Researcher: What stands out on this target is an aspartate in a loop, which an arginine of the starting nanobody holds by both charge and a hydrogen bond. The target is a DRBM domain-containing protein from Mycenaceae, and DRBM domains are best known for binding double-stranded RNA. Here are the two chains.

Target: MASSVTRMNNYLQSKGQAHLLSWSESSSGPSNQIAWTIQCKVDGDVLGTGVADTKASAREAAASQALQTLGL
Starting nanobody: QVQLVESGGGSAQPGGSLRLSCAVSGSGILVGPAGWFRQAPGKQRELVARISLLGTSINYADSVKGRFTISRDNGWNTVYLQSNSLKPEDSAVYYCNVRVLDLEVFRRDEYWGQGTQVTVSS

Here is the predicted structure of the unmutated complex.
Amino acid sequence: MASSVTRMNNYLQSKGQAHLLSWSESSSGPSNQIAWTIQCKVDGDVLGTGVADTKASAREAAASQALQTLGL
Amino acid sequence: QVQLVESGGGSAQPGGSLRLSCAVSGSGILVGPAGWFRQAPGKQRELVARISLLGTSINYADSVKGRFTISRDNGWNTVYLQSNSLKPEDSAVYYCNVRVLDLEVFRRDEYWGQGTQVTVSS
């Protein structure tokens, strides 16, 4: 079972468009309760946003929403 | 082929409401950021409202804040402008503007509607 991040990469690679995938990252909150916000972007448009207490979980959530936006 | 269909314009009394719609159709597309612009006679086209693809970022012109609400339904690829508390100063031709991504060739294009007249009587 591939992660949503891997599925996003694979999808765009299958279209020859992997270069369009990019991510934004930011964090907020006190040092003992950091919240990461990550946006999954395709060609500059935000297709998914994830918020979690780790970068990895936030990225996965953003990718999952982006797949849903693409109807995958 | 992408098509935009604007509707909902027309005449209103001061204090009245109109709901503008912009339906985007096409195969294999993703409708991205969208917005409404307006142009009154003798004036430049100005932004009224803009909404991001996911609906999480919205901007309004100061002149319509609190009176107009932009929204979207991505299941039907439609963008709305709920225009309440209308004033004679809101009279203009309203244009829908959308950025659309073709998902087969991953090419982005910008589309404008033909315009729909909104007239608020004095």

Modeller: That aspartate is the target's Asp43, and the arginine is the binder's Arg108, in CDR3. Residues are numbered sequentially along each chain, not by an antibody scheme. Arg108 also forms a salt bridge with the target's Asp45. Elsewhere in CDR3, Phe106 covers Tyr11, Leu12, Lys15, Gln17, Leu20 and Val42. Leu30 and Pro33 in CDR1 and Leu54 in CDR2 complete the main interface. Structures and binding effects alike are calculated here; no experiment stands behind them.

Researcher: Start with Gly32Val/Leu54Tyr. Gly32, in CDR1, has no steady target contact, while Leu54 lies against the target's Val46, Leu47 and Gly48. Relative to the baseline, is this mutant a tighter or a looser binder?

Modeller: Far looser, by prediction, so the starting design remains the baseline. The mutant's modelled pose is too uncertain to give new contacts. Tyrosine brings a polar hydroxyl to a largely greasy contact, which may contribute, but the two mutations aren't separated.

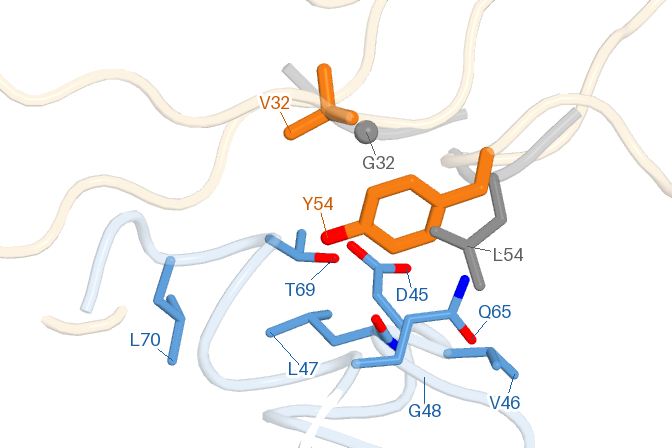
Leu54Tyr and Gly32Val laid onto the earlier design's pose, with old side chains gray, new ones orange and target residues, including Asp45, Val46, Leu47 and Gly48, blue. The close-ups each come from a single predicted structure, whose polar contacts are dashed; the description keeps to bonds found in a majority of the models.

Researcher: Next, Gly32Ser/Leu54Val/Leu101Phe. Position 54 starts from the same three contacts; Gly32 and Leu101, the latter in CDR3, have none that persist. Claim: this mutant and the baseline bind about equally. True or false?

Modeller: False; the mutant is predicted to bind far worse, and the baseline stands. No trustworthy placement emerges from which to read contacts. Valine is smaller than leucine and may fill less of the space by Leu47, though either of the other mutations could matter as much.

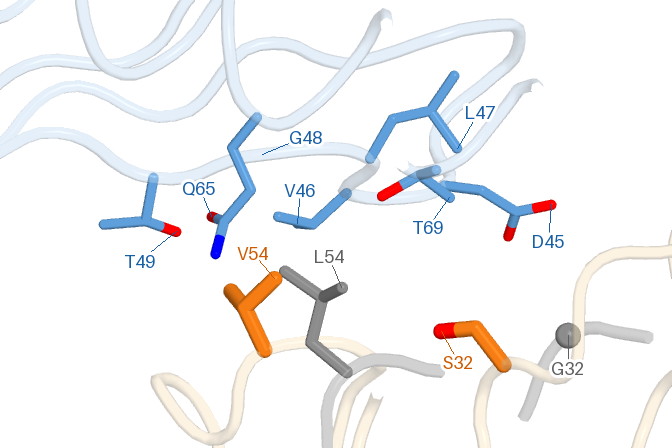
Leu54Val and Gly32Ser near the target's Val46, Leu47, Gly48 and Thr69.

Researcher: Now Leu53Tyr/Arg99His. Leu53, in CDR2, makes only slight contact with Val46, Leu47 and Thr69, and Arg99, in CDR3, just reaches Asp45. Is the mutant a weaker or stronger partner for the target?

Modeller: Weaker, it appears, and by a wide margin in the predictions. The baseline is kept. The new side chains can't be placed reliably, and such light starting contacts don't explain so large a loss.

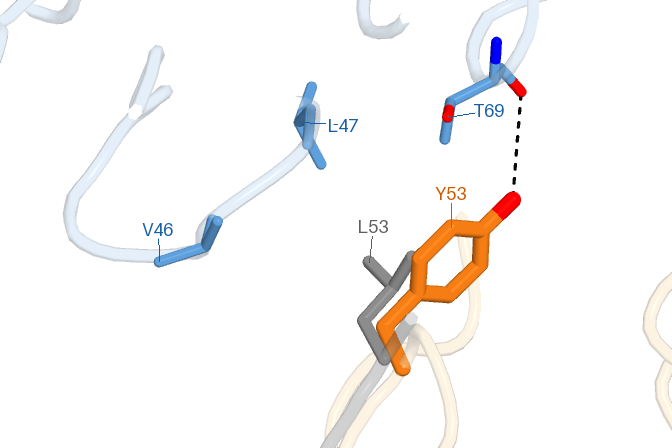
Leu53Tyr beside the target's Val46, Leu47 and Thr69.

Researcher: Leu54Ser/Arg108Lys touches two main contacts: Leu54 on Val46, Leu47 and Gly48, and Arg108 on Asp43 and Asp45. Tighter or looser than the baseline?

Modeller: Much looser, according to the model, so neither mutation is carried forward. The interface isn't resolved well enough to list replacements. Lysine keeps the positive charge, whereas serine gives up leucine's greasy bulk; that makes serine the likelier problem, but only as an inference.

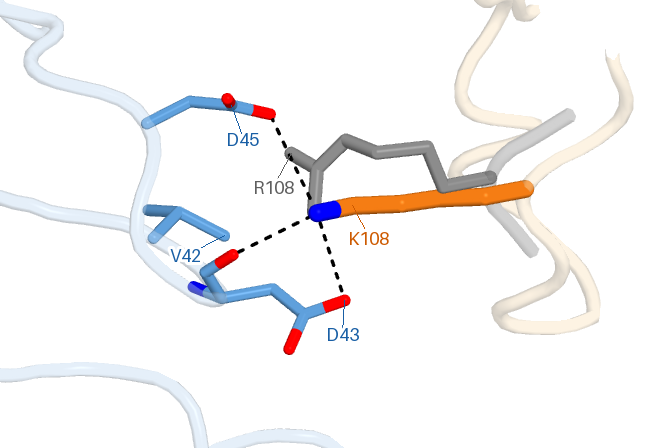
Arg108Lys near the target's Val42, Asp43 and Asp45.

Researcher: Leu54Phe/Leu103Phe puts an aromatic ring at each position. Leu54 has its usual contacts, and Leu103, in CDR3, only grazes Tyr11 and Leu70. Do the mutant and the baseline bind about equally, true or false?

Modeller: False; the mutant is expected to bind far worse. The baseline doesn't change. Its pose is unreliable, and nothing in the starting contacts says which phenylalanine is at fault.

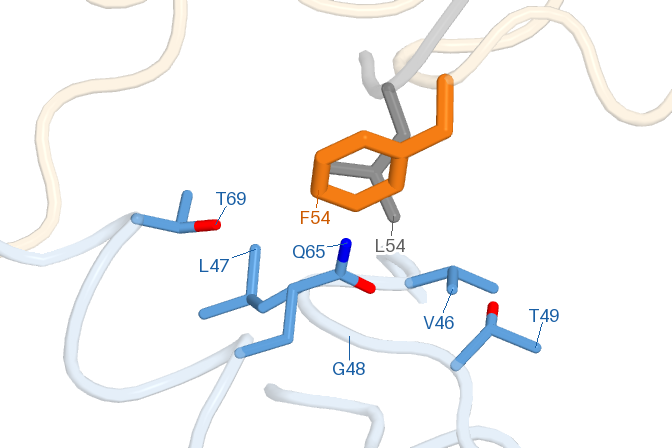
Leu54Phe near the target's Val46, Leu47, Gly48, Gln65 and Thr69.

Researcher: Then Leu30Met/Leu53Asn. Leu30 rests on Leu47 and Thr69; Leu53 lightly meets Val46, Leu47 and Thr69. Weaker or stronger?

Modeller: Weaker, it appears, with a large predicted drop, and the baseline holds. The model doesn't settle on a binding arrangement. Asparagine is polar where leucine was greasy, a plausible cost beside Leu47, but methionine's share is unknown.

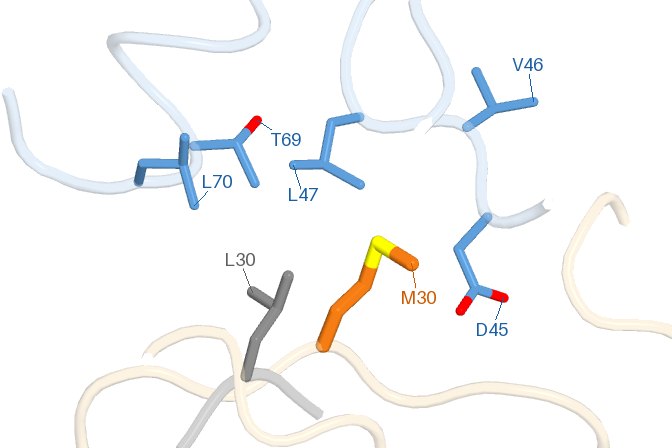
Leu30Met near the target's Asp45, Leu47, Thr69 and Leu70.

Researcher: Take Leu54Phe/Arg99Tyr: Leu54 from Val46, Leu47 and Gly48, and Arg99 from its faint contact with Asp45. Is the mutant a tighter or a looser binder than the baseline?

Modeller: Far looser in the predictions; the baseline is unchanged. No dependable contacts can be given for either new residue. Tyrosine lacks arginine's positive charge near Asp45, which may hurt, although that contact was slight to begin with.

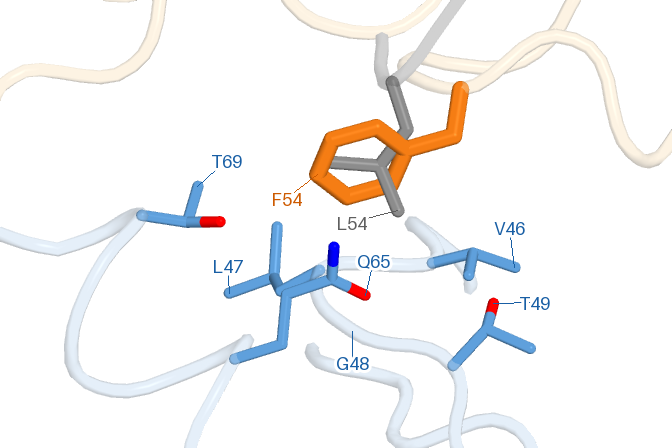
Leu54Phe, in the mutant with Arg99Tyr, near the target's Val46, Leu47, Gly48 and Thr69.

Researcher: Leu54Phe/Arg99Lys/Leu103Ala keeps a positive charge at 99 and shrinks 103. The old residues are the same Leu54, the Arg99 that brushes Asp45, and the Leu103 that grazes Tyr11 and Leu70. Claim: it binds about as well as the baseline. True or false?

Modeller: False; it is modelled as binding far worse, and the baseline stays. The predicted complex is too unsure to interpret. Alanine offers less greasy surface to Leu70, but keeping the charge at 99 doesn't rescue the mutant, and the cause remains open.

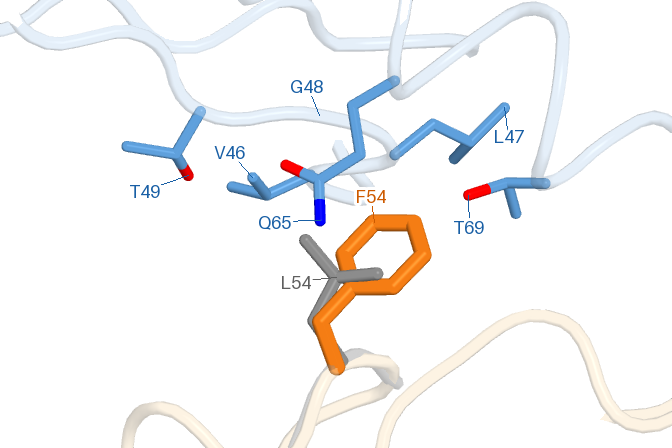
Leu54Phe laid onto the earlier design's pose, near the target's Val46, Leu47, Gly48 and Gln65.

Researcher: Leu30Glu/Arg108His changes the residue on Leu47 and Thr69 along with the one holding Asp43 and Asp45. Is this a weaker or stronger partner?

Modeller: Weaker, it appears, and the computed loss is large. The baseline persists. Contacts for the new pair can't be assigned. Glutamate puts a charge against Leu47, and histidine is a less dependable positive charge than arginine, so either could plausibly contribute.

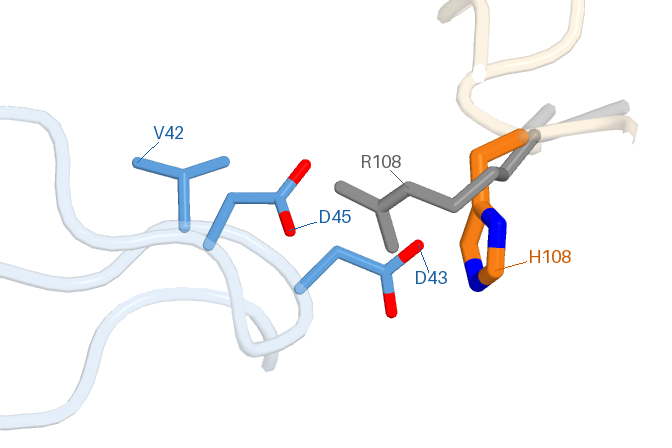
Arg108His laid onto the earlier design's pose, near the target's Val42, Asp43 and Asp45.

Researcher: Phe106Leu/Arg108Lys pairs a smaller greasy residue at 106, where Phe106 covers Tyr11, Leu12, Lys15, Gln17, Leu20 and Val42, with lysine in place of the arginine on Asp43 and Asp45. Tighter or looser than the baseline?

Modeller: Tighter, by prediction, and this mutant becomes the baseline. Leu106 keeps Tyr11, Lys15 and Gln17. Lys108 retains the hydrogen bond to Asp43's backbone and both salt bridges, as its positive charge allows. Val105 gains a backbone hydrogen bond to Gln17, which may offset the contacts lost at 106.

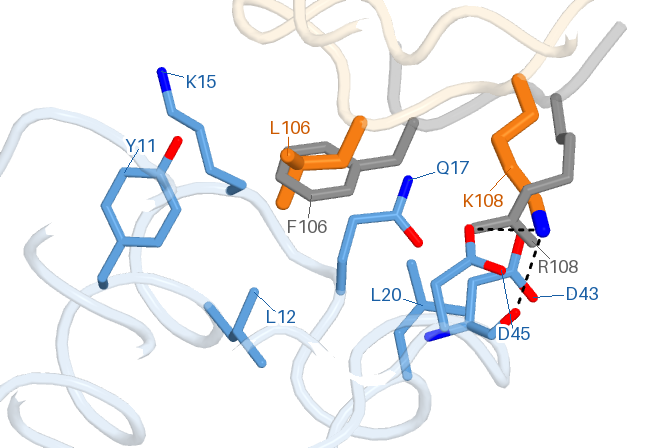
Phe106Leu and Arg108Lys near the target's Tyr11, Lys15, Gln17, Asp43 and Asp45.

Researcher: From that baseline, try Leu30Thr/Leu53Gly/Leu106Ile. Leu30 touches Leu47 and Thr69, Leu53 now sits on Leu47, and Leu106 meets Tyr11, Lys15 and Gln17. Is it true or false that the two bind about equally?

Modeller: False; the mutant is predicted to be far worse, so the baseline with Leu106 and Lys108 remains. Its pose can't be trusted. Glycine has no side chain to cover Leu47, and threonine is more polar than leucine; both may cost binding, and isoleucine's part can't be separated.

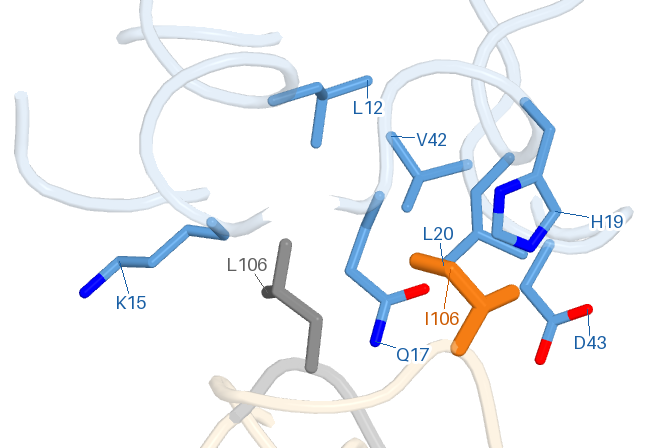
Leu106Ile laid onto the earlier design's pose, near the target's Leu12, Lys15, Gln17 and Val42.

Researcher: Next is Leu53Trp/Leu54Ile/Leu106Gly. The old contacts are Leu47 for 53; Val46, Leu47 and Gly48 for 54; and Tyr11, Lys15 and Gln17 for 106. Weaker or stronger?

Modeller: Weaker, it appears, and far so in the calculation. The baseline carries on. None of the three new residues has a reliable placement. Glycine at 106 removes the whole side chain that met Tyr11, a likely loss, though not an isolated one.

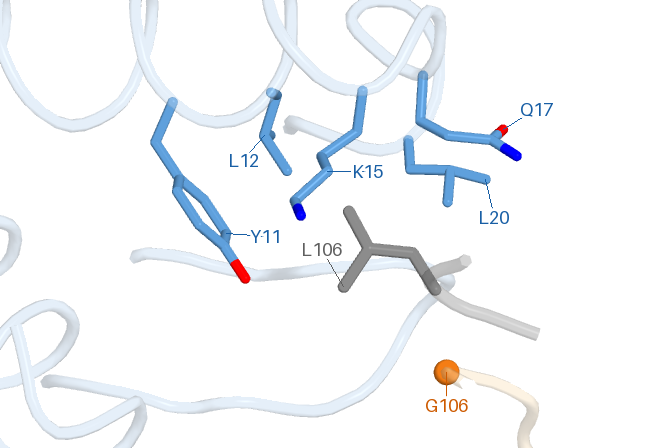
Leu106Gly laid onto the earlier design's pose, near the target's Tyr11, Leu12, Lys15 and Gln17.

Researcher: Pro33Asn/Leu54Tyr/Leu106Phe restores the original phenylalanine at 106. Pro33 rests on Asp45, and Leu54 and Leu106 keep the contacts just described. Tighter or looser?

Modeller: Far looser, the model predicts, and the baseline is retained. No clear interface can be read. Phe106 served in the starting design, so it is hard to blame alone; the contacts don't identify the cause.

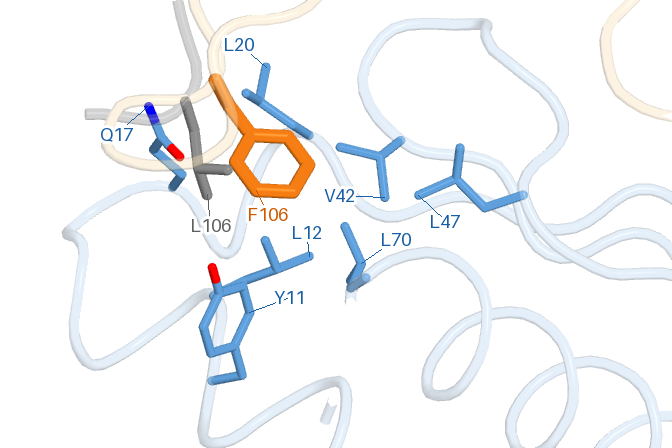
Leu106Phe near the target's Tyr11, Leu12, Gln17, Leu20 and Val42.

Researcher: Pro33Lys/Leu54Asp adds a positive charge where Pro33 meets Asp45 and a negative one where Leu54 meets Val46, Leu47 and Gly48. Claim: about equal to the baseline. True or false?

Modeller: False; this mutant is computed to bind far worse, and the baseline is unaffected. The new charges have no dependable positions. Aspartate against Val46 and Leu47 is a poor match of charge to greasy surface, which probably outweighs any attraction between Lys33 and Asp45.

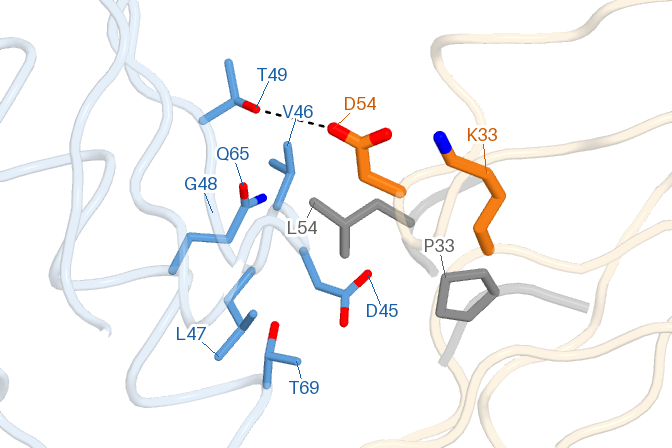
Leu54Asp and Pro33Lys near the target's Asp45, Val46, Leu47 and Gly48.

Researcher: Leu30Val/Leu54Phe/Leu103Val stays greasy throughout. Leu30 sits on Leu47 and Thr69, Leu54 on Val46, Leu47 and Gly48, and Leu103 has slight contact with Tyr11, Lys15 and Leu70. Is it a weaker or stronger partner?

Modeller: Stronger, it appears from the predictions, and all three mutations join the baseline. Val30 touches Thr69 and Leu70, while Phe54 keeps all three of its predecessor's contacts. Val103 packs against Tyr11 and Leu70, and its backbone hydrogen-bonds to Tyr11. Glu104 gains a salt bridge with Lys15, and Leu106 reaches Leu12. Pro33 loses Asp45, and Val105 loses its hydrogen bond to Gln17. The fuller CDR3 contact probably helps, but the mutations came together.

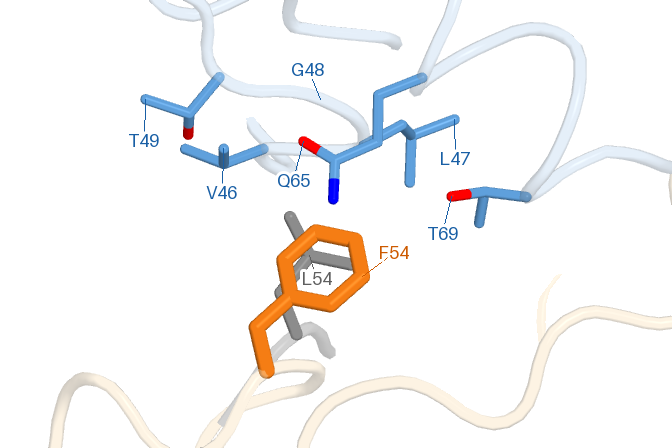
Leu54Phe near the target's Val46, Leu47, Gly48, Gln65 and Thr69.

Researcher: Gly32Leu/Thr56Asp alters two residues with no steady target contact, one in CDR1 and one in CDR2. Relative to the baseline, tighter or looser?

Modeller: Far tighter, in the predictions, so this mutant is the new baseline. Leu32 now lies against Asp45, while Asp56 comes only marginally near Gln39. Leucine adds bulk where glycine had no side chain, which may help, but these few contacts don't fully explain so large a gain.

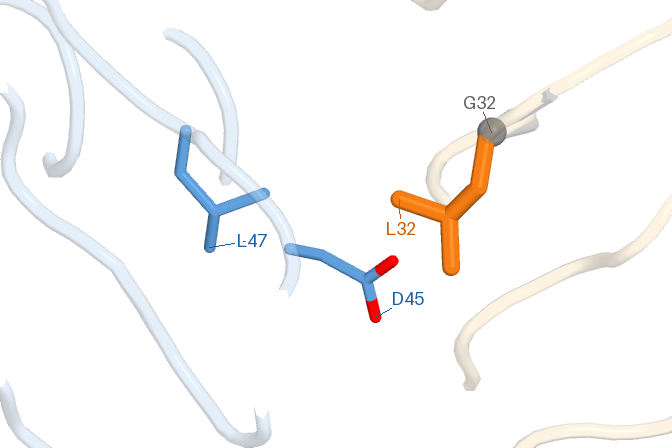
Gly32Leu near the target's Asp45 and Leu47.

Researcher: What about Ser57Asp/Asp109Ser? Neither old residue, in CDR2 and CDR3 respectively, steadily touches the target. Do the mutant and the baseline bind about equally, true or false?

Modeller: True, about equally, as far as the model can tell. The baseline is left as it is. Neither Asp57 nor Ser109 makes a steady contact, which fits the lack of any clear effect.

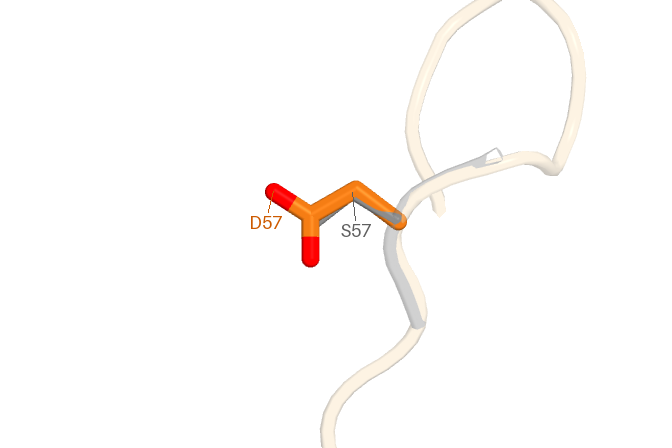
Ser57Asp, with no target residue close enough to be drawn.

Researcher: And Phe54His/Val103Ile? Phe54 now covers Val46, Leu47, Gly48 and Gln65; Val103 packs on Tyr11 and Leu70, with its backbone bonded to Tyr11. Weaker or stronger?

Modeller: Weaker, it appears, by a large predicted margin, and the baseline survives. His54 keeps Leu47 and Gln65 and gains a hydrogen bond to Thr69, but loses Val46 and Gly48. Ile103 keeps the backbone bond and Leu70 but no longer packs on Tyr11. The more polar histidine probably suits Val46 less well, though the isoleucine may share the blame.

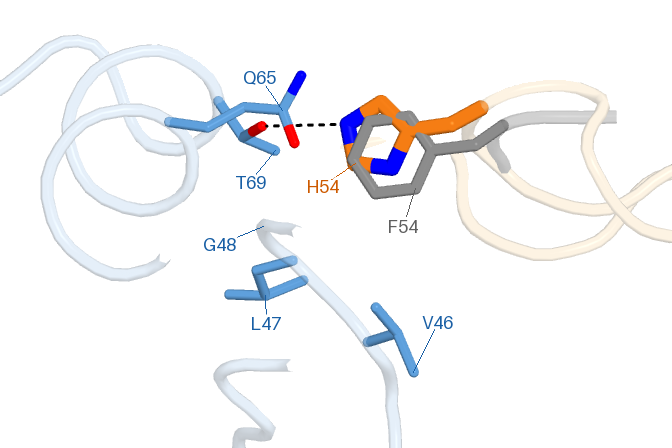
Phe54His near the target's Val46, Leu47, Gly48, Gln65 and Thr69.

Researcher: Which design comes out on top?

Modeller: The mutant that added Gly32Leu/Thr56Asp. With the mutations carried forward before it, it differs from the start by Leu30Val, Gly32Leu, Leu54Phe, Thr56Asp, Leu103Val, Phe106Leu and Arg108Lys. It is predicted to bind far better than the start, with a confident modelled interface.

Best design: QVQLVESGGGSAQPGGSLRLSCAVSGSGIVVLPAGWFRQAPGKQRELVARISLFGDSINYADSVKGRFTISRDNGWNTVYLQSNSLKPEDSAVYYCNVRVLDVEVLRKDEYWGQGTQVTVSS

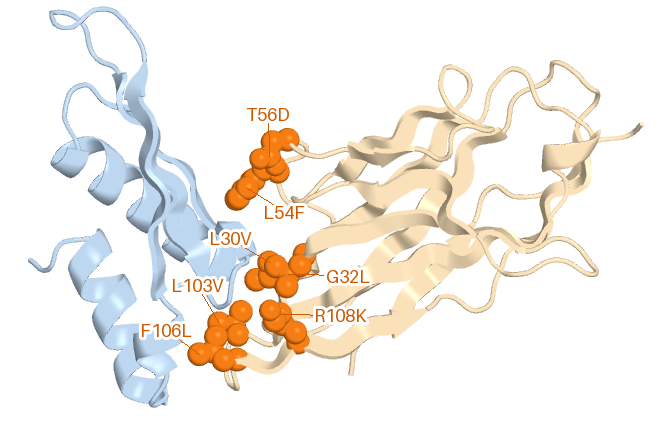
The whole complex, target pale blue and binder pale orange, with the side chains that differ from the start shown as orange spheres.

Researcher: So what does this target want from a binder?

Modeller: The predictions favor a positive charge at 108 to hold Asp43 and Asp45. Arginine and lysine both manage it in the modelled interfaces; histidine is tried only alongside Leu30Glu. Nearby, Glu104 pairs with Lys15 in the best design.

Around those charges, they favor greasy side chains: leucine at 106 on Tyr11, Leu12, Lys15 and Gln17; valine at 103 on Tyr11 and Leu70; valine at 30 on Thr69 and Leu70; and leucine at 53 on Leu47. Phenylalanine at 54 covers Val46, Leu47, Gly48 and Gln65, but context matters: it sits in three losing mutants before succeeding beside Val30 and Val103. Leucine at 32, against Asp45, arrives with a large gain shared with Thr56Asp, whereas valine and serine there belong to losing combinations.

What to avoid is polar or charged residues at 54: serine, aspartate and histidine all appear in much weaker mutants. Being greasy isn't sufficient, since valine and isoleucine at 54 lose too. Leu53 is best left alone, as every mutant replacing it fares far worse. Nearly all these mutations were tested in company, so treat each as a lead to test singly, not a settled rule.